Mutational analysis of a nanobody designed against a Streptomyces DUF4873 protein

The target was a DUF4873 domain-containing protein from Streptomyces, represented by this sequence: MAKDYESEAHVVIDGEEFPVYARFTIYLGDGIKEWHGTLAADEPGLGFRLVSADHAQLRMPDGKEGAVLATRADSGGLISFTGTGPAPV

The starting nanobody, numbered sequentially like the target, was: EVQLQESGGGLVQAGGSLRLSCAASGRTPLIFTTGWFRQAPGKEREFVAEIRWLSGITYYADSVKGRFTISRDNAKNTVYLQMNSLKPEDTAVYYCAAILFGDTPFDYWGQGTQVTVSS

Predicted complex (target, then binder):
Amino acid sequence: MAKDYESEAHVVIDGEEFPVYARFTIYLGDGIKEWHGTLAADEPGLGFRLVSADHAQLRMPDGKEGAVLATRADSGGLISFTGTGPAPV
Amino acid sequence: EVQLQESGGGLVQAGGSLRLSCAASGRTPLIFTTGWFRQAPGKEREFVAEIRWLSGITYYADSVKGRFTISRDNAKNTVYLQMNSLKPEDTAVYYCAAILFGDTPFDYWGQGTQVTVSS
């Protein structure tokens, strides 16, 4: 079973916040919750910085955070990521 | 996908001001940047200003720096161009245009709004 989410959000790296638009899916199967998606970001250099970061959080408008690992950043401002802990919902 | 509608054009005296609006509908959170371009009679279309939708970072053509200000209102999905200290050479049809996330060139254009600056 999968459930889709999309929202305005922020990415937090080293205490700095950057606005993004997040689209992600939470998979509820086998007793393991996995989540992954894309971030739209127009801050220059954020994709590279996020791919290089050891620790990054996705912060939702209600303040909930989930740890993320960026796996790919393209030149058009789209960043692919996987969740590395509980989803922020 | 995205649809853009300009408004706010008109006739104004030199030294005056106008504010143009570009309202976006559709998947507006997917817009990477929105820009303003203008085309005077007999001239090529030229860049005026652009604003990054999420971060708010702005860029301006040299000919309008200090006189024009681009801004956005995310709640209304609208981008504004405040034009101050207008000159007759600013007379043109002004177009808003957008690039969506995913590295697409300016593929989405409004119909244009006429700005006429008289002496």

All structures were model-generated, and effects on binding were predicted from them rather than measured.

The R52K/S55R mutant was predicted to bind far more weakly than the starting nanobody, which served as the template. In CDR2, Arg52 had hydrogen-bonded to the backbone of target Asp42, while Ser55 had bonded to that residue through both backbone and side chain. The mutant could not be placed reliably, suggesting that positive charge alone could not replace these bonds.

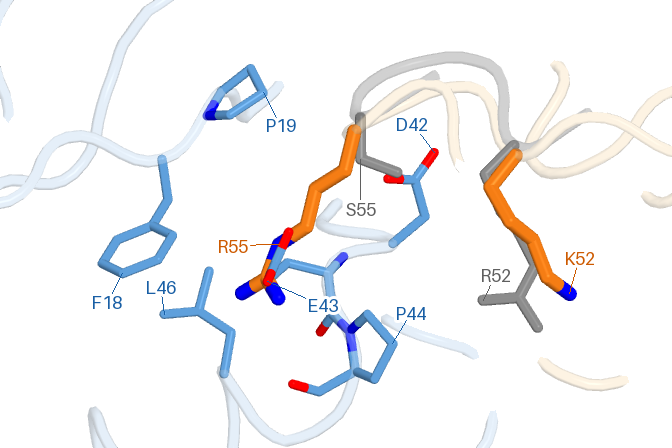
R52K and S55R are overlaid on the template pose near target Asp42 and Glu43, with old side chains gray, new ones orange and target residues blue. Each close-up shows one of several predicted models, with close polar atoms joined by dashes; some don't hold up in repeat predictions, and the text doesn't count them.

Against the target, the P29A/R52F mutant performed far worse than the template in the prediction. Binder Pro29 had made no stable contact, whereas phenylalanine could not reproduce the hydrogen bond from Arg52 to target Asp42. Without a dependable pose, neither mutation could be singled out.

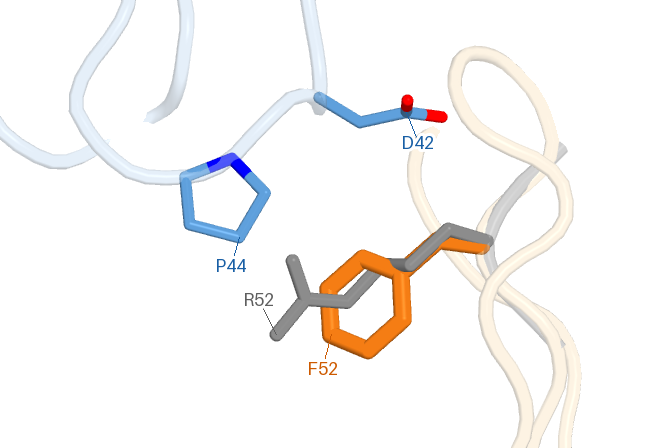
R52F is overlaid on the template pose near target Asp42 and Pro44.

For the F32K/S55R mutant, modelled binding was severely impaired. Phe32 in CDR1 had rested against target Asp42, and a long arginine may have fitted poorly where binder Ser55 bonded to the same residue. No reliable pose emerged to confirm this.

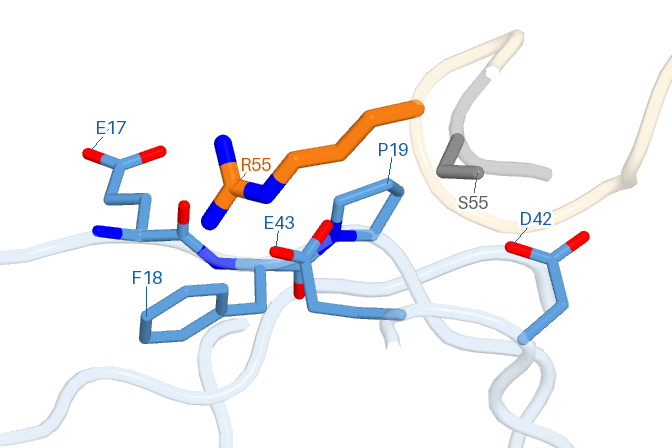
S55R is overlaid on the template pose near target Pro19, Asp42 and Glu43.

The F32Y/S55K mutations sharply reduced predicted affinity and left the pose uncertain. Tyrosine preserved the ring at binder position 32, so replacing the short Ser55 hydroxyl beside target Asp42 with a flexible lysine was chemically the larger change.

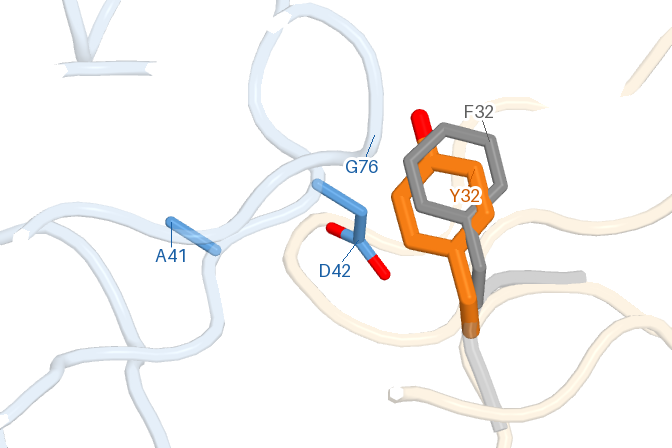
F32Y is overlaid on the template pose near target Asp42 and Gly76.

With S55T and D103S installed, the nanobody was predicted to be a far inferior binder. Threonine retained a hydroxyl, and Asp103 in CDR3 had only grazed target Ser75 and Gly76. These contacts did not explain the decline, and the mutant had no trustworthy pose.

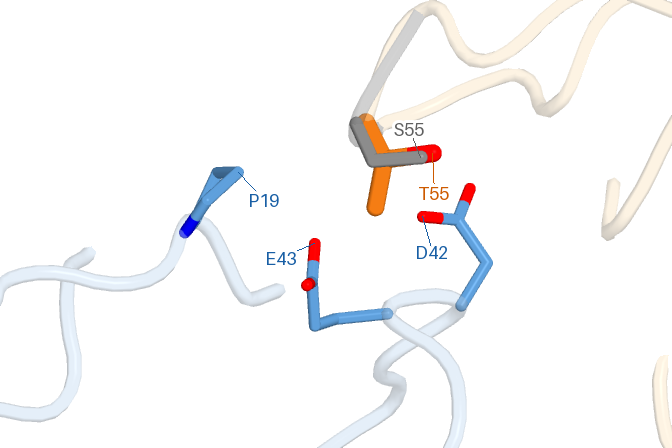
S55T is overlaid on the template pose near target Pro19, Asp42 and Glu43.

With S55W and F101G in place, computed binding fell steeply, and no clear pose remained. Phe101 in CDR3 had lain against target Ala40, Ala41, Asp42, Gly77 and Leu78. Glycine offered no side chain to cover this largely nonpolar patch, while tryptophan may have crowded the site of binder Ser55.

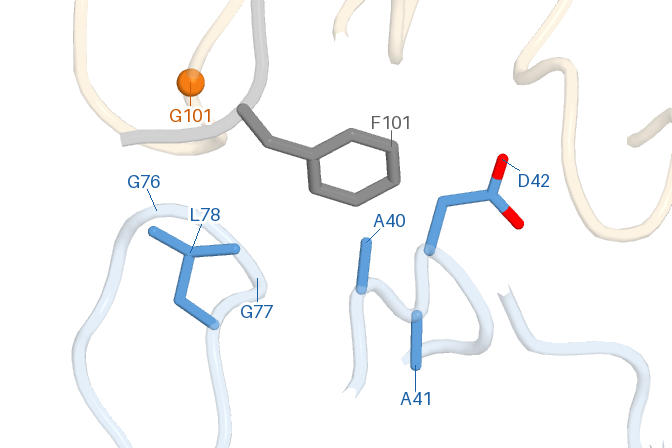
F101G is overlaid on the template pose near target Ala40, Ala41 and Leu78.

The predicted effect of L54W/G102L was a large loss of binding. Binder Leu54 had contacted target Val20, Ala41 and Asp42, and binder Gly102 had shared a backbone-to-backbone hydrogen bond with target Gly76. Larger side chains may have obstructed these close approaches, although the mutant's placement was unresolved.

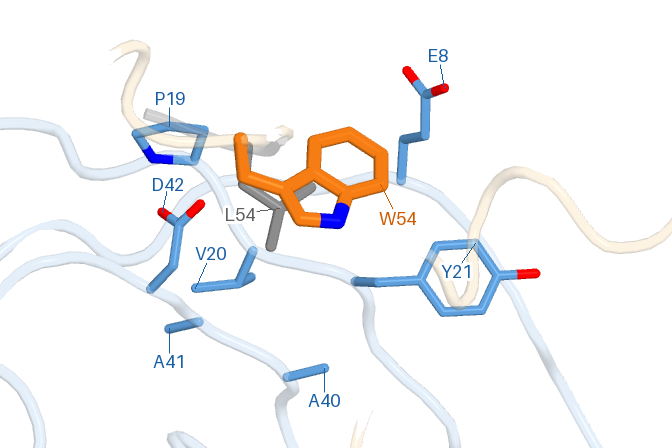
L54W is shown with target Val20, Ala41 and Asp42.

The F32K/W53R mutant performed worse than the template in the model. Binder Lys32 still leaned on target Asp42, and binder Arg53 kept the backbone hydrogen bond to that residue while adding a salt bridge to target Glu8. The contacts did not account for the loss, though removing the Phe32 ring may have contributed.

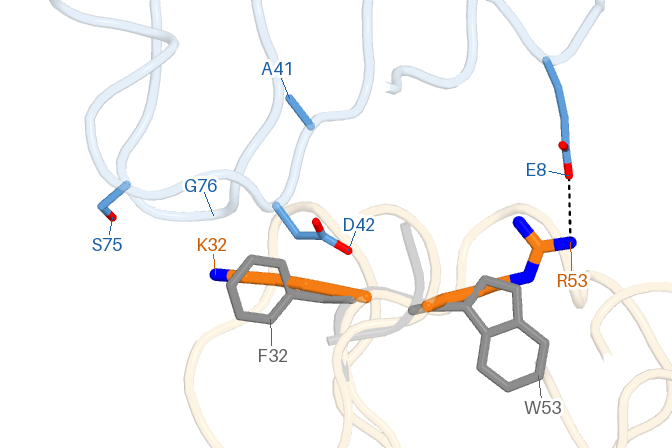
F32K and W53R are shown with target Glu8 and Asp42.

In the F32Y/G102L mutant, predicted binding was greatly impaired, with no convincing pose. Leucine may have disturbed the backbone contact between binder Gly102 and target Gly76, but an effect of the new tyrosine hydroxyl near target Asp42 could not be excluded. The starting nanobody remained the template.

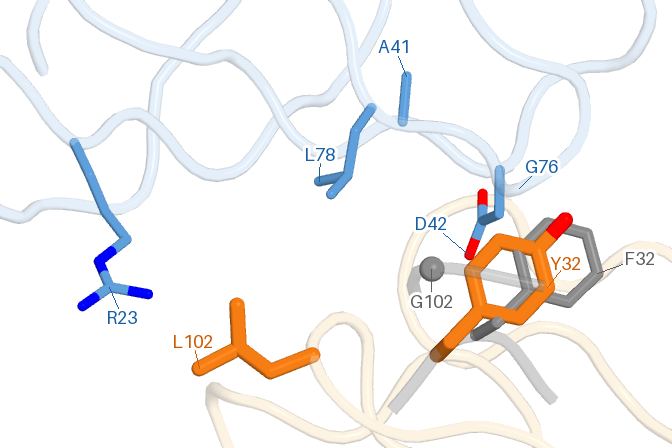
F32Y and G102L are shown with target Asp42, Gly76 and Leu78.

The W53R/S55T mutations enhanced predicted affinity, and this mutant became the template. Binder Arg53 formed a salt bridge with target Glu8 and retained its backbone bond to target Asp42. Binder Thr55 preserved the hydrogen bonds of serine and, with its extra methyl group, also packed against target Pro19, Asp42 and Glu43. Each mutation had previously appeared in an unfavorable pair, so the accompanying change seemed to matter.

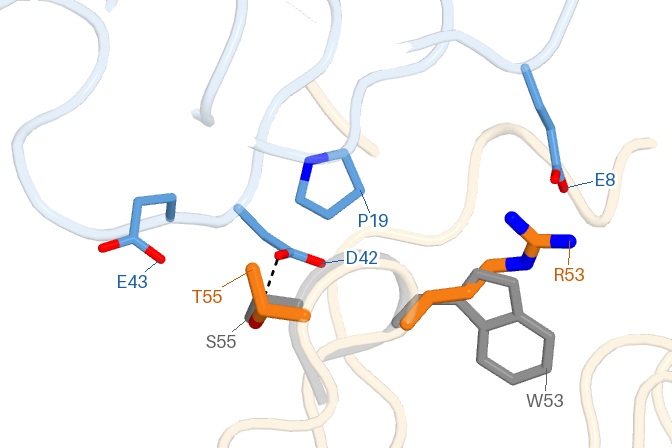
W53R and S55T are shown with target Glu8, Pro19, Asp42 and Glu43.

With F32R and R52Y installed, the nanobody was predicted to be a superior binder, and both mutations were carried forward. Binder Tyr52 lay against target Asp42 without arginine's hydrogen bond, and binder Arg32 only brushed target Asp42, Ser75 and Gly76. Binder Leu54 gained packing against target Ala41, but binder Leu30 lost contact with target Tyr21, and the salt bridge to target Glu8 disappeared. These changes did not readily explain the gain.

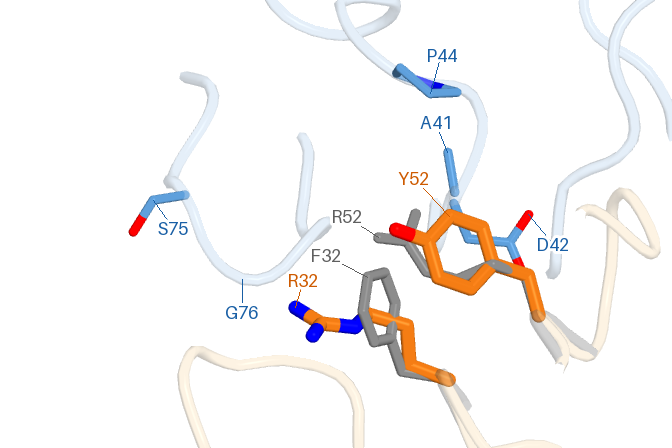
F32R and R52Y are shown with target Asp42, Ser75 and Gly76.

With P29D and Y52Q in place, modelled binding dropped far below that of the new template, and the pose became uncertain. In that template, binder Pro29 rested on target Tyr21 and binder Tyr52 on target Asp42. Exchanging both rings for flexible polar side chains plausibly weakened this packing.

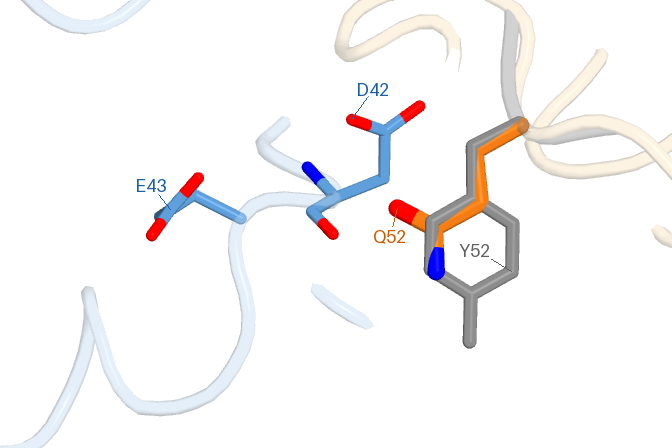
Y52Q is overlaid on the template pose near target Asp42 and Glu43.

The effect of L100M/D103S was to improve predicted binding, making this mutant the template. In CDR3, Met100 lightly touched target Gly76, whereas leucine had made no persistent contact, and Ser103 grazed the same residue as aspartate had. Elsewhere, binder Leu30 gained packing against target Tyr21 and Arg23. Removing a negative charge near target Asp74 may have helped, but the mutations were not tested separately.

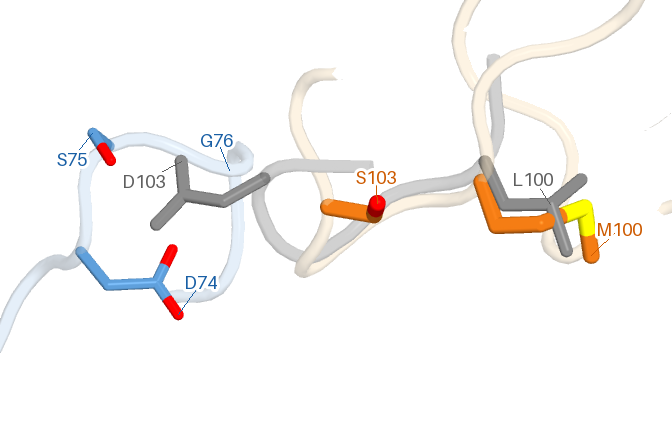
L100M and D103S are shown with target Asp74, Ser75 and Gly76.

Against the target, the R27F/G102S mutant was computed to perform far worse than the template. Binder Arg27 had formed a salt bridge with target Glu6, despite lying near the like-charged target Arg23, whereas Phe27 found no stable partner. Binder Ser102 lost the backbone bond to target Gly76 and merely skimmed target Leu78, and binder Leu30 lost its packing against target Tyr21. Either mutation could have been responsible.

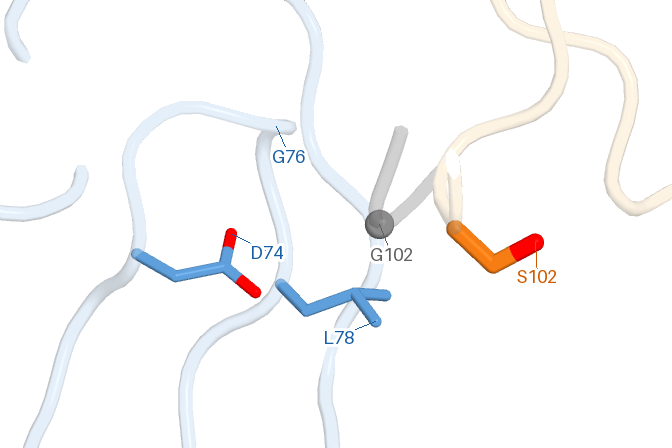
G102S is shown with target Asp74, Gly76 and Leu78.

For the L30A/Y52M mutant, expected binding was strongly impaired. Binder Ala30 was apparently too short to reach target Tyr21 and Arg23 as leucine had. Binder Met52 still contacted target Asp42, although it lacked the broad face of tyrosine.

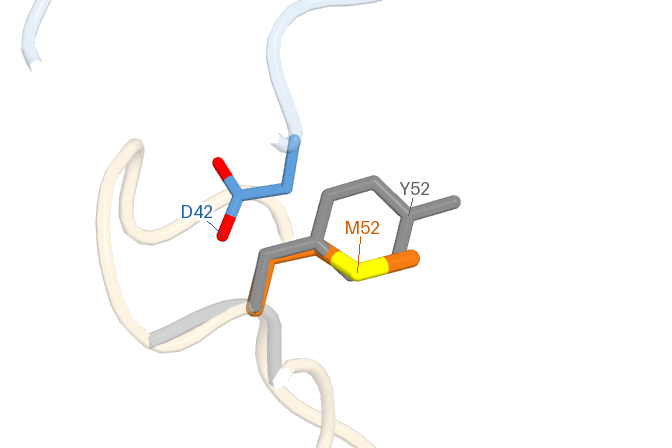
Y52M is shown with target Asp42.

The L30I/F101L mutations greatly reduced predicted affinity and gave no reliable pose. Both binder positions remained hydrophobic, suggesting that shape mattered, whether through altered branching beside target Tyr21 and Arg23 or loss of the ring over target Ala40 and Leu78.

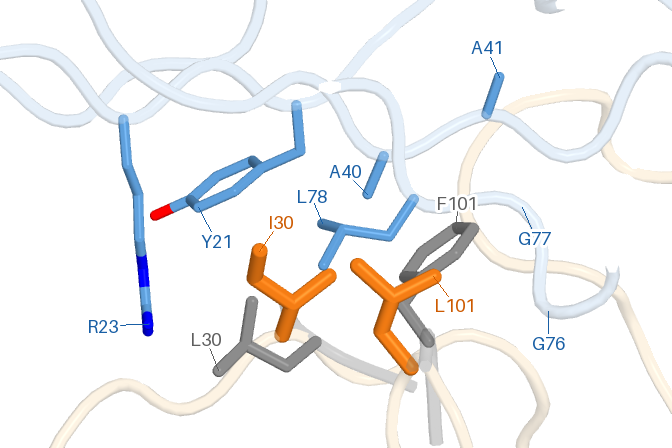
L30I and F101L are shown with target Tyr21, Arg23, Ala40 and Leu78.

With L30D and R53H installed, the nanobody was predicted to be an inferior binder, and the template was retained. Binder Asp30 traded leucine's packing for a salt bridge with target Arg23. Binder His53 kept the backbone bond to target Asp42, but binder Phe101 no longer packed against that residue. The new charge pair apparently did not offset the other changes.

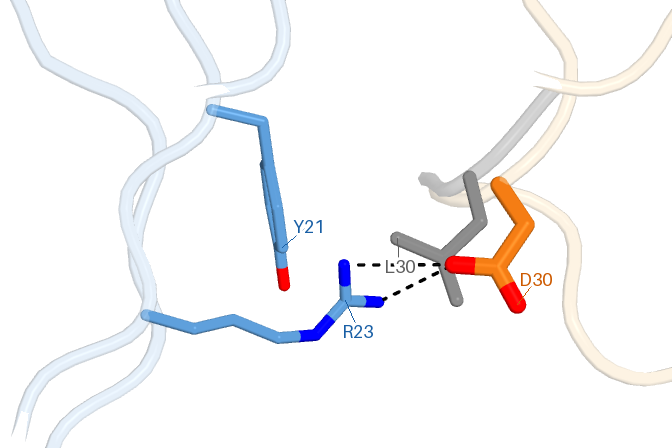
L30D is shown with target Tyr21 and Arg23.

The best design overall carried F32R, R52Y, W53R, S55T, L100M and D103S. It had a confidently modelled interface and was predicted to bind far better than the starting nanobody. Its sequence was: EVQLQESGGGLVQAGGSLRLSCAASGRTPLIRTTGWFRQAPGKEREFVAEIYRLTGITYYADSVKGRFTISRDNAKNTVYLQMNSLKPEDTAVYYCAAIMFGSTPFDYWGQGTQVTVSS

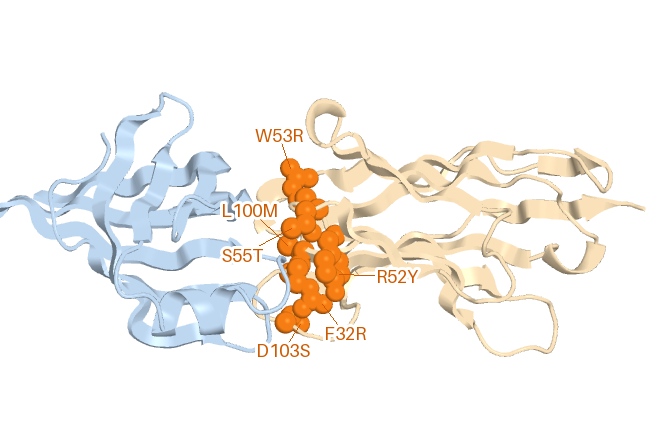
The whole final complex is shown with the target pale blue, the binder pale orange and side chains differing from the start as orange spheres.

Overall, the predictions favored a binder that gripped target Asp42 with CDR2. This involved tyrosine packing at position 52, backbone hydrogen bonds from positions 53 to 55, leucine at 54 against target Pro19 and Val20, and a small hydroxyl-bearing residue at 55, while binder Ile57 covered target Pro44. In CDR3, they favored phenylalanine at 101 over the target patch around Ala40 and Leu78, and glycine at 102 against the backbone of target Gly76. In CDR1, they favored Arg27 paired with target Glu6, Pro29 against target Tyr21, and Leu30 across target Tyr21 and Arg23.

The predictions disfavored mutants with long or bulky residues at binder position 55, a side chain at 102, a smaller residue at 101 or a replacement for Leu30, and a new salt bridge did not ensure a gain. Because all mutations were made in pairs, these preferences for individual positions remained inferences.